The binder, a nanobody, covers a mixed helix-and-loop surface on a CGGC domain-containing protein from Bacillota. One helix offers a methionine and acidic side chains, another ends in a glycine-containing turn with exposed backbone, and an acidic loop lies alongside. The structures and binding outcomes described here are all computer predictions, not measurements.

Target sequence: MANVLIVACNKIRDISCIACLKCFKAAQLKEGEFARYDSVQIAGLSGCGDCPGLVMPKVGLVMEMADYLLQDVDAIHLATCMVRAKNTAACPIDLNDIKAKLEAKYGKPVVIGTHNY

Starting nanobody: DVQLVESGGGLVQPGGSLRLSCAASGFTSGTRNLSWFRQAPGKEREFIGAIDLRKDEAYYADSEKGRFTISRDNSKNTLYLQMNSLRPEDTAVYYCAALVRDYDSDDGYTTYWGQGTLVTVSS

Structure prediction before any mutation:
Amino acid sequence: MANVLIVACNKIRDISCIACLKCFKAAQLKEGEFARYDSVQIAGLSGCGDCPGLVMPKVGLVMEMADYLLQDVDAIHLATCMVRAKNTAACPIDLNDIKAKLEAKYGKPVVIGTHNY
Amino acid sequence: DVQLVESGGGLVQPGGSLRLSCAASGFTSGTRNLSWFRQAPGKEREFIGAIDLRKDEAYYADSEKGRFTISRDNSKNTLYLQMNSLRPEDTAVYYCAALVRDYDSDDGYTTYWGQGTLVTVSS
């Protein structure tokens, strides 16, 4: 059982991907980037911390809350909407940089993407 | 404090295999996972994979899927990295790390690092 944290674009999830239904459906069906797991559970859903990108401090708060609640977080997914936000919302976040920083800090897999387009 | 000592590095030919070991000691109840990283010359440290100590399940970075296997010997607190089909670009210093819950730190966690073991893949 992989417990995954999803980090989503605040702008896009409030405009087009309401309630992150594509991410939840992809996890339920083990599609897209969730196909890598034998079983997967969404442990949490976080926003990006708004522009210009407060992902590191936002995830820090999430990880502290998860520890307080005894909730495992085995992997972090930077949702497909964050990938799209570079082009559709002029998002300044460098996803490869954030991936490397999160992996180094928490020693957990960080995957760019969730669902297919 | 957690102490981590890597071993098993050395020179290997392309296509070869190598198994690294990380002897871990000084665990606390707060120790969450053990992981492998590597750092090639002139590059940033790169995550390879980790084992969650409670679940005893391994998770891998995307770039390392299929060639590397992480395992643990529960009786010896030893973490292993089995590397197969090695390539020259796998040349790096390989580090073992432990993620420990630290209520006194700013973000609630501290990472302990080993000193690293050098793997050179060259013909």

Residues are numbered sequentially along each chain, not by an antibody scheme. In the starting design, CDR3 lies against target M63, D67, K105 and Y106, and CDR1 also reaches D67. Binder framework residues F37 and F47 cover the target's helix end and turn, between E103 and P109, while CDR2 faces target D72 and D74. Each mutant is compared with its parent, the best design up to that point.

## Mutant 1: A58P and L99Y

A58P in CDR2, combined with L99Y in CDR3, is predicted to impair binding. In the parent, binder A58 has no stable contact, while L99 rests against target Y106. The mutant cannot be placed reliably on the target. Proline may distort the CDR2 backbone, or tyrosine may be too large for the leucine's place, but the two effects cannot be separated. Neither mutation is kept.

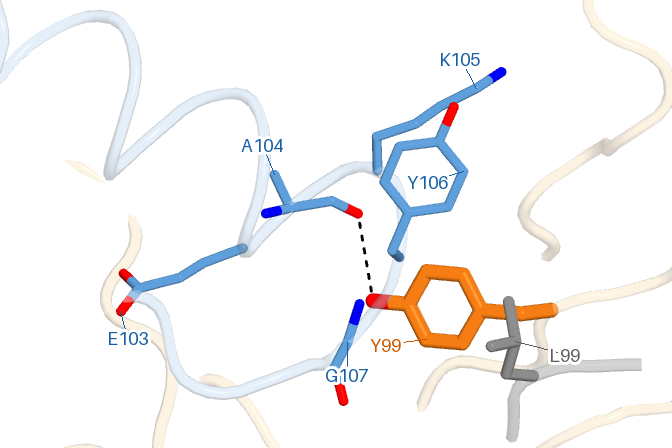
L99Y beside target E103 to G107, with the old side chain in gray, the new one in orange and target residues in blue. Each close-up shows one of several predicted models, with close polar atoms joined by dashes; only those that persist from model to model count as bonds in the text.

## Mutant 2: N33Y

The CDR1 mutation N33Y ranks worse than the parent and is dropped. Binder N33 only grazes the target turn at Y106, G107 and K108, and with tyrosine no dependable binding arrangement emerges. A plausible reading is that the space beside this turn admits a small amide but not an aromatic ring.

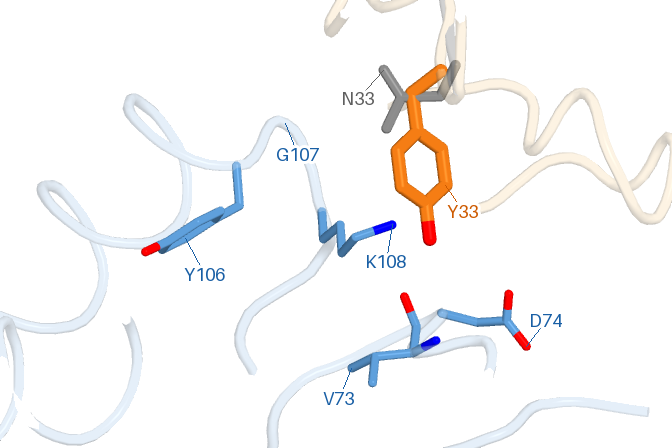
N33Y, overlaid on the parent's pose, near target V73, D74 and Y106 to K108.

## Mutant 3: D106K and Y109K

Together, the CDR3 mutations D106K and Y109K are predicted to be harmful. Binder D106 only brushes target E64, whereas binder Y109 lies against target M63 and Y106 and hydrogen-bonds to the M63 backbone. The mutant's placement is too uncertain to assign contacts. Lysines might seem suited to the acidic helix, but losing the aromatic ring may cost more than any added attraction repays. The parent is retained.

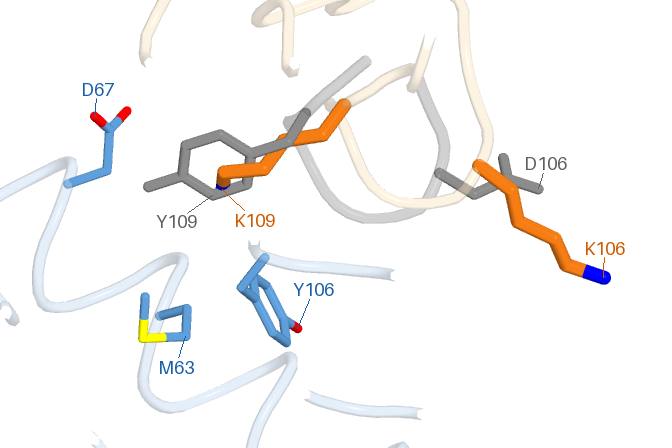
Y109K and D106K with target M63, D67 and Y106.

## Mutant 4: K55N

K55N, in CDR2, is predicted to impair binding. In the parent, K55 lies along target D72 and D74, forms a salt bridge with D74 and hydrogen-bonds to the backbone of target M1. Asparagine is shorter and neutral, so it probably cannot serve this acidic loop in the same way. The mutant yields no convincing complex, and lysine stays.

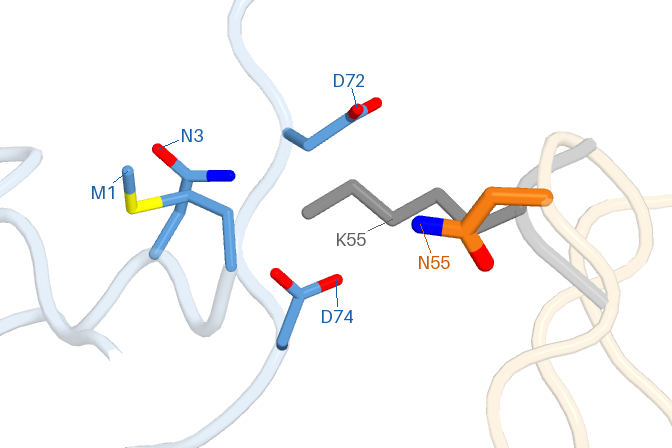
K55N, overlaid on the parent's pose, with target M1, N3, D72 and D74.

## Mutant 5: T111Q

With T111Q in CDR3, the design ranks far better and becomes the new parent. Binder T111 makes only marginal contact with target K105, while the longer glutamine hydrogen-bonds to the backbone of target A104. Carbonyls at the end of a helix lack their usual partners, so a donor here plausibly helps to anchor the binder.

Contacts also shift elsewhere. Binder D62 trades its salt bridge with target R36 for one with target K99, and binder K55 stops resting on target D72. Part of the gain may therefore reflect how the whole nanobody settles.

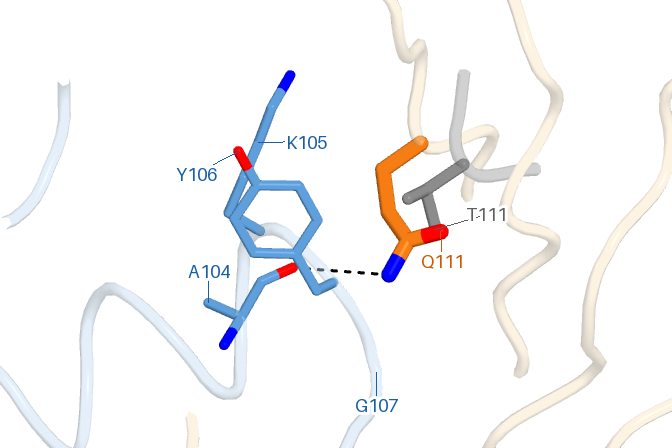
T111Q beside target A104, K105, Y106 and G107.

## Mutant 6: D56G and Y59R

The CDR2 pair D56G and Y59R is predicted to be helpful. Binder position 56 has no persistent contact before or after. At position 59, arginine keeps the tyrosine's packing against target D74 and P109 and extends it to target A2. Binder D52 also ceases to sit close to the like charge of target D74.

Both mutations make CDR2 more positive, which should suit the acidic loop, although R59 forms no salt bridge. Neither can be credited alone, and both are carried forward.

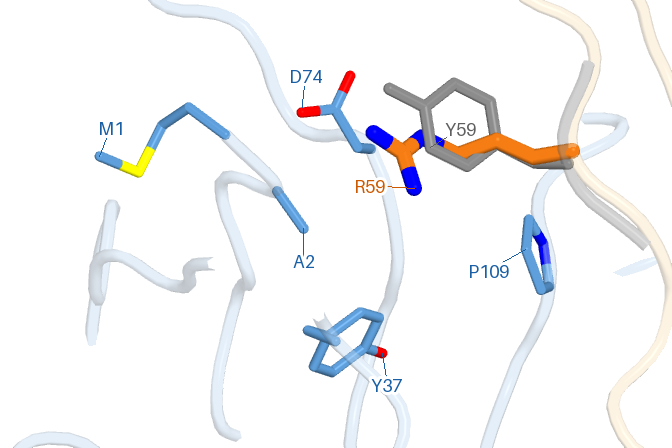
Y59R among target M1, A2, Y37, D74 and P109.

## Mutant 7: Y109F and Q111T

Y109F and the reversion Q111T, both in CDR3, are together predicted to improve binding. Binder F109 gives up the tyrosine's hydrogen bond to the target M63 backbone. It keeps the parent's packing against target M63, E64 and Y106 and its backbone hydrogen bond to target K105, and it now touches D67 too. The restored binder T111 hydrogen-bonds to the target K105 backbone, replacing the glutamine's bond to A104.

Binder R101 gains a salt bridge with target E64 and binder W113 settles against target A104, while binder G108 loses a backbone hydrogen bond to E64. The ring at 109 thus appears to matter more than its hydroxyl, and threonine can engage the helix end in this setting. This mutant becomes the parent.

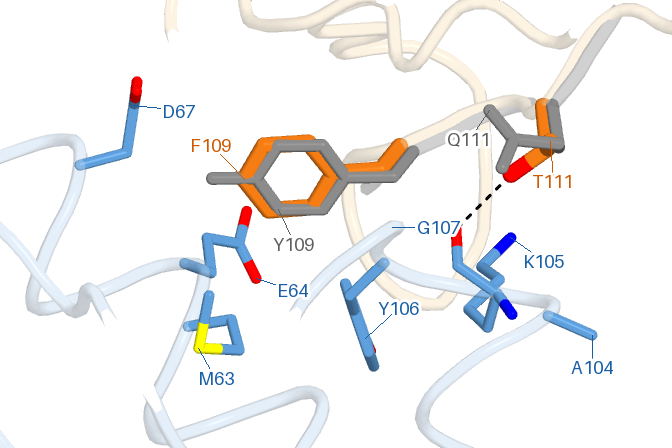
Y109F and Q111T with target M63, E64, D67 and A104 to G107.

## Mutant 8: R59F

R59F in CDR2 ranks worse. Phenylalanine keeps contact with target P109 but leaves A2 and D74 for target E103, G107 and K108. The surrounding interface rearranges: binder D52 gains a salt bridge with target K108, but binder N33 loses a hydrogen bond to the target G107 backbone, and binder F37 lifts off target E103. The ring seems to draw CDR2 toward the turn at the expense of existing contacts. Arginine is retained.

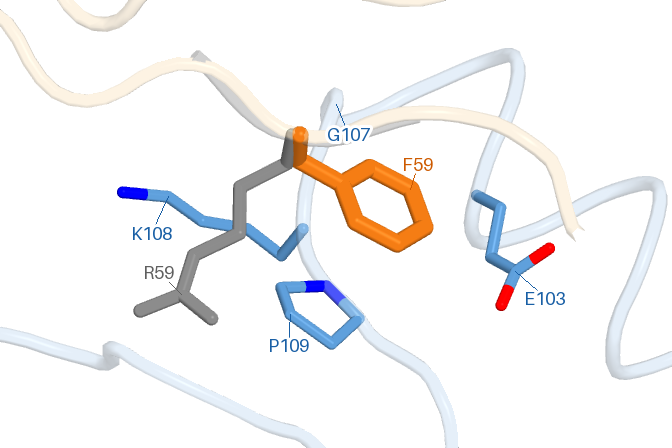
R59F, with the parent overlaid on the new pose, near target E103, G107, K108 and P109.

## Mutant 9: L99F

The CDR3 mutation L99F is predicted to be very harmful. Leucine touches target Y106, whereas phenylalanine spreads across target A104, K105, Y106 and G107. Its neighbours pay for this: binder R101 loses its salt bridge with target E64, binder F109 leaves target D67, and binder W113 leaves target A104. Binder D52 again approaches target D74. The larger ring probably acts as a wedge, adding local contact while displacing the residues around it. Leucine stays.

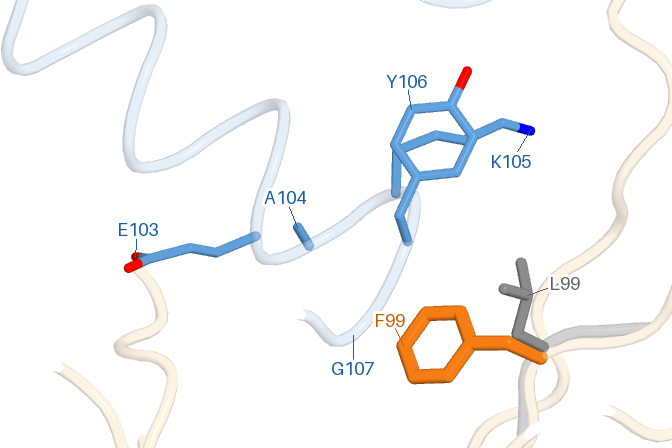
L99F against target E103 to G107.

## Mutant 10: R32D and N33V

Combining R32D and N33V in CDR1 gives a design that ranks far worse. In the parent, binder R32 pairs with target D67, and binder N33 hydrogen-bonds to the backbone of target Y106 and G107. The mutant sits differently on the target, with D32 paired to target K105 and V33 against target A104. Aspartate would be repelled by D67, and a valine side chain cannot form hydrogen bonds, so either mutation could drive the move. Both are discarded.

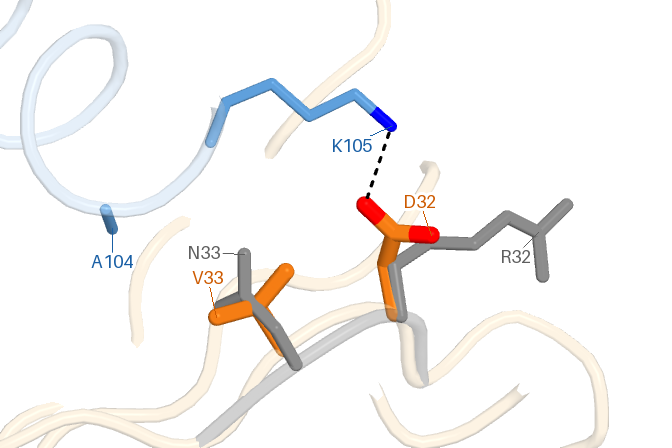
R32D and N33V, with the parent overlaid on the new pose, beside target A104 and K105.

## Mutant 11: A50Q and R54D

A50Q and R54D, both in CDR2, are predicted to impair binding severely. In the parent, binder A50 just reaches target G107, and binder R54 forms a salt bridge with target D72. The mutant has no well-defined position on the target. R54D would turn an attraction into a repulsion, and glutamine may crowd the turn, though their shares are unknown. The parent stands.

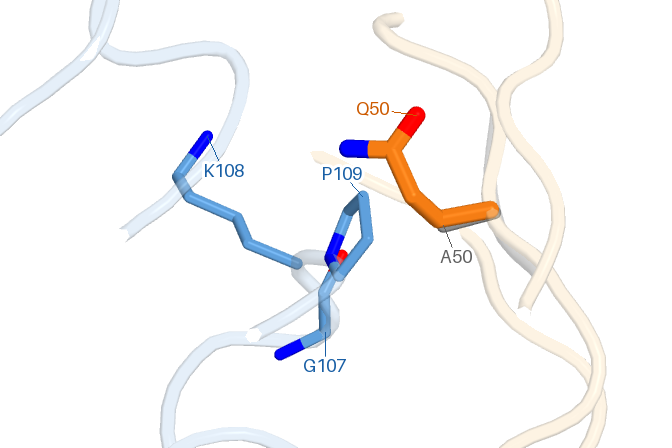
A50Q, overlaid on the parent's pose, near target G107, K108 and P109.

## Mutant 12: N33Y

Made in the current parent, the CDR1 mutation N33Y ranks far worse and is not kept. Binder N33 now hydrogen-bonds to the backbone of target Y106 and G107, which it only skims in the starting design. Tyrosine again leaves the complex unresolved. The larger penalty may reflect the loss of these bonds on top of a poor steric fit.

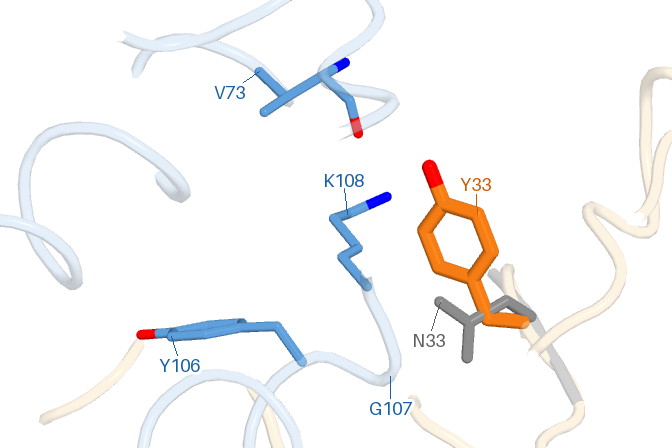
N33Y, overlaid on the parent's pose, with target V73, Y106, G107 and K108.

## Mutant 13: Y103V

Y103V in CDR3 is predicted to be harmless, ranking about level with the parent. Binder Y103 makes glancing contact with target D67, and valine has no lasting contact. Binder R101 loses its packing against D67, but no salt bridge is lost. Binder position 103 therefore appears peripheral. With no clear gain, the mutation is not carried forward.

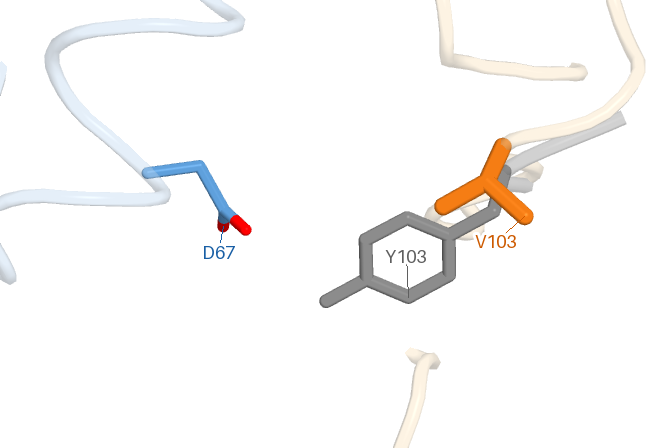
Y103V near target D67.

## Mutant 14: N33Y and R59Y

Pairing N33Y in CDR1 with the reversion R59Y in CDR2 is predicted to be strongly harmful. The mutant lacks both the amide that bonds to the target turn and the arginine that lies against target A2, D74 and P109, and its placement is unreliable. N33Y alone is already very damaging in this parent, so the result says little about tyrosine at 59. Neither mutation is adopted.

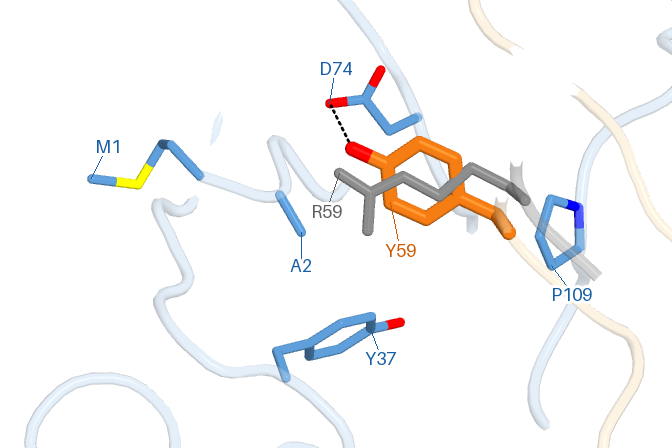
R59Y among target M1, A2, Y37, D74 and P109.

## Mutant 15: N33I and F109H

The mutant carrying N33I in CDR1 and F109H in CDR3 ranks far worse. Isoleucine cannot reproduce the asparagine's hydrogen bonds to target Y106 and G107. Histidine is smaller and more polar than phenylalanine, and is probably a poorer partner for target M63 and Y106. No trustworthy structure emerges, and either mutation could be responsible. The parent is unchanged.

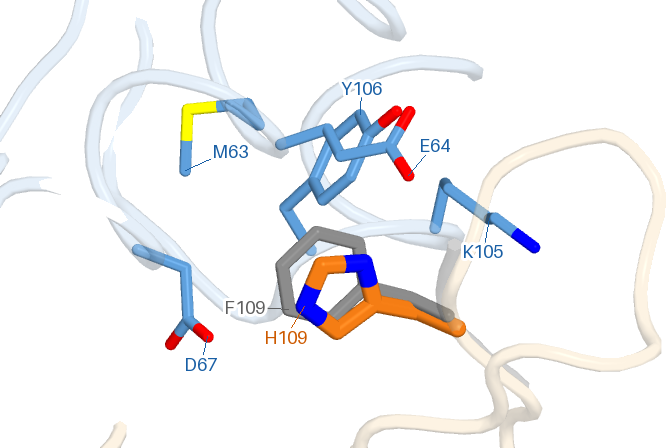
F109H, overlaid on the parent's pose, with target M63, E64, D67, K105 and Y106.

## Mutant 16: R101H and T111A

R101H and T111A, both in CDR3, are predicted to impair binding greatly. Binder H101 still touches target D67, but the arginine's salt bridges with target E64 and D67 give way to a hydrogen bond with E64. Binder A111 loses the threonine's bond to the target K105 backbone and scarcely reaches the helix end. Packing also lapses between binder K55 and target D72, and between binder F109 and target E64. CDR3 appears to loosen on both helices at once, and neither mutation is kept.

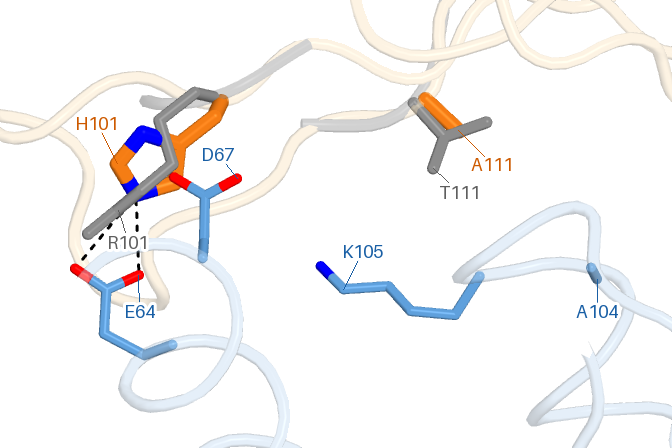
R101H and T111A with target E64, D67, A104 and K105.

## The resulting design

Mutant 7 is the best design overall. It ranks far better than the starting nanobody, and its interface is predicted with confidence. Because position 111 returns to threonine, it differs from the start only by D56G, Y59R and Y109F.

Final sequence: DVQLVESGGGLVQPGGSLRLSCAASGFTSGTRNLSWFRQAPGKEREFIGAIDLRKGEARYADSEKGRFTISRDNSKNTLYLQMNSLRPEDTAVYYCAALVRDYDSDDGFTTYWGQGTLVTVSS

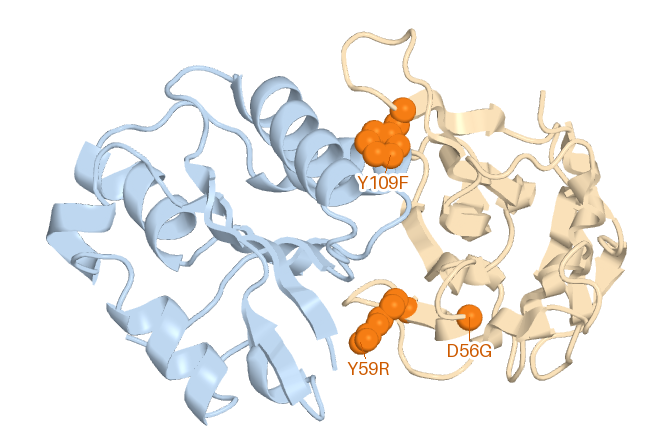
The final complex, with the target in pale blue, the binder in pale orange and side chains that differ from the start as orange spheres.

## What the target wants from a binder

The predictions favor long, positively charged side chains opposite the target's acidic residues. Binder R32 and R101 pair with target D67, R101 also with E64, R54 with D72, and K55 with D72 and D74. Nearby, binder position 59 does better with arginine than with phenylalanine. Acidic residues find partners at the target's lysines, with binder D62 pairing with K99 and binder D107 with K105, although neither position is varied here.

At the helix end and turn, the predictions favor compact polar residues that bond to exposed backbone: asparagine at binder position 33, and a donor such as threonine or glutamine at 111. Nonpolar packing comes from binder F109 against target M63 and Y106, binder L99 against target Y106, and the unvaried framework residues F37, F47 and W113.

The changes to avoid, as modelled, are aromatic rings at binder positions 33 and 99 and loss of the lysine at 55. Paired mutations also argue, less directly, against removing positive charge at 32, 54 or 101, placing nonpolar residues at 33 or 111, and putting lysine or histidine at 109. A larger side chain that adds contacts of its own can still rank worse if it displaces its neighbours.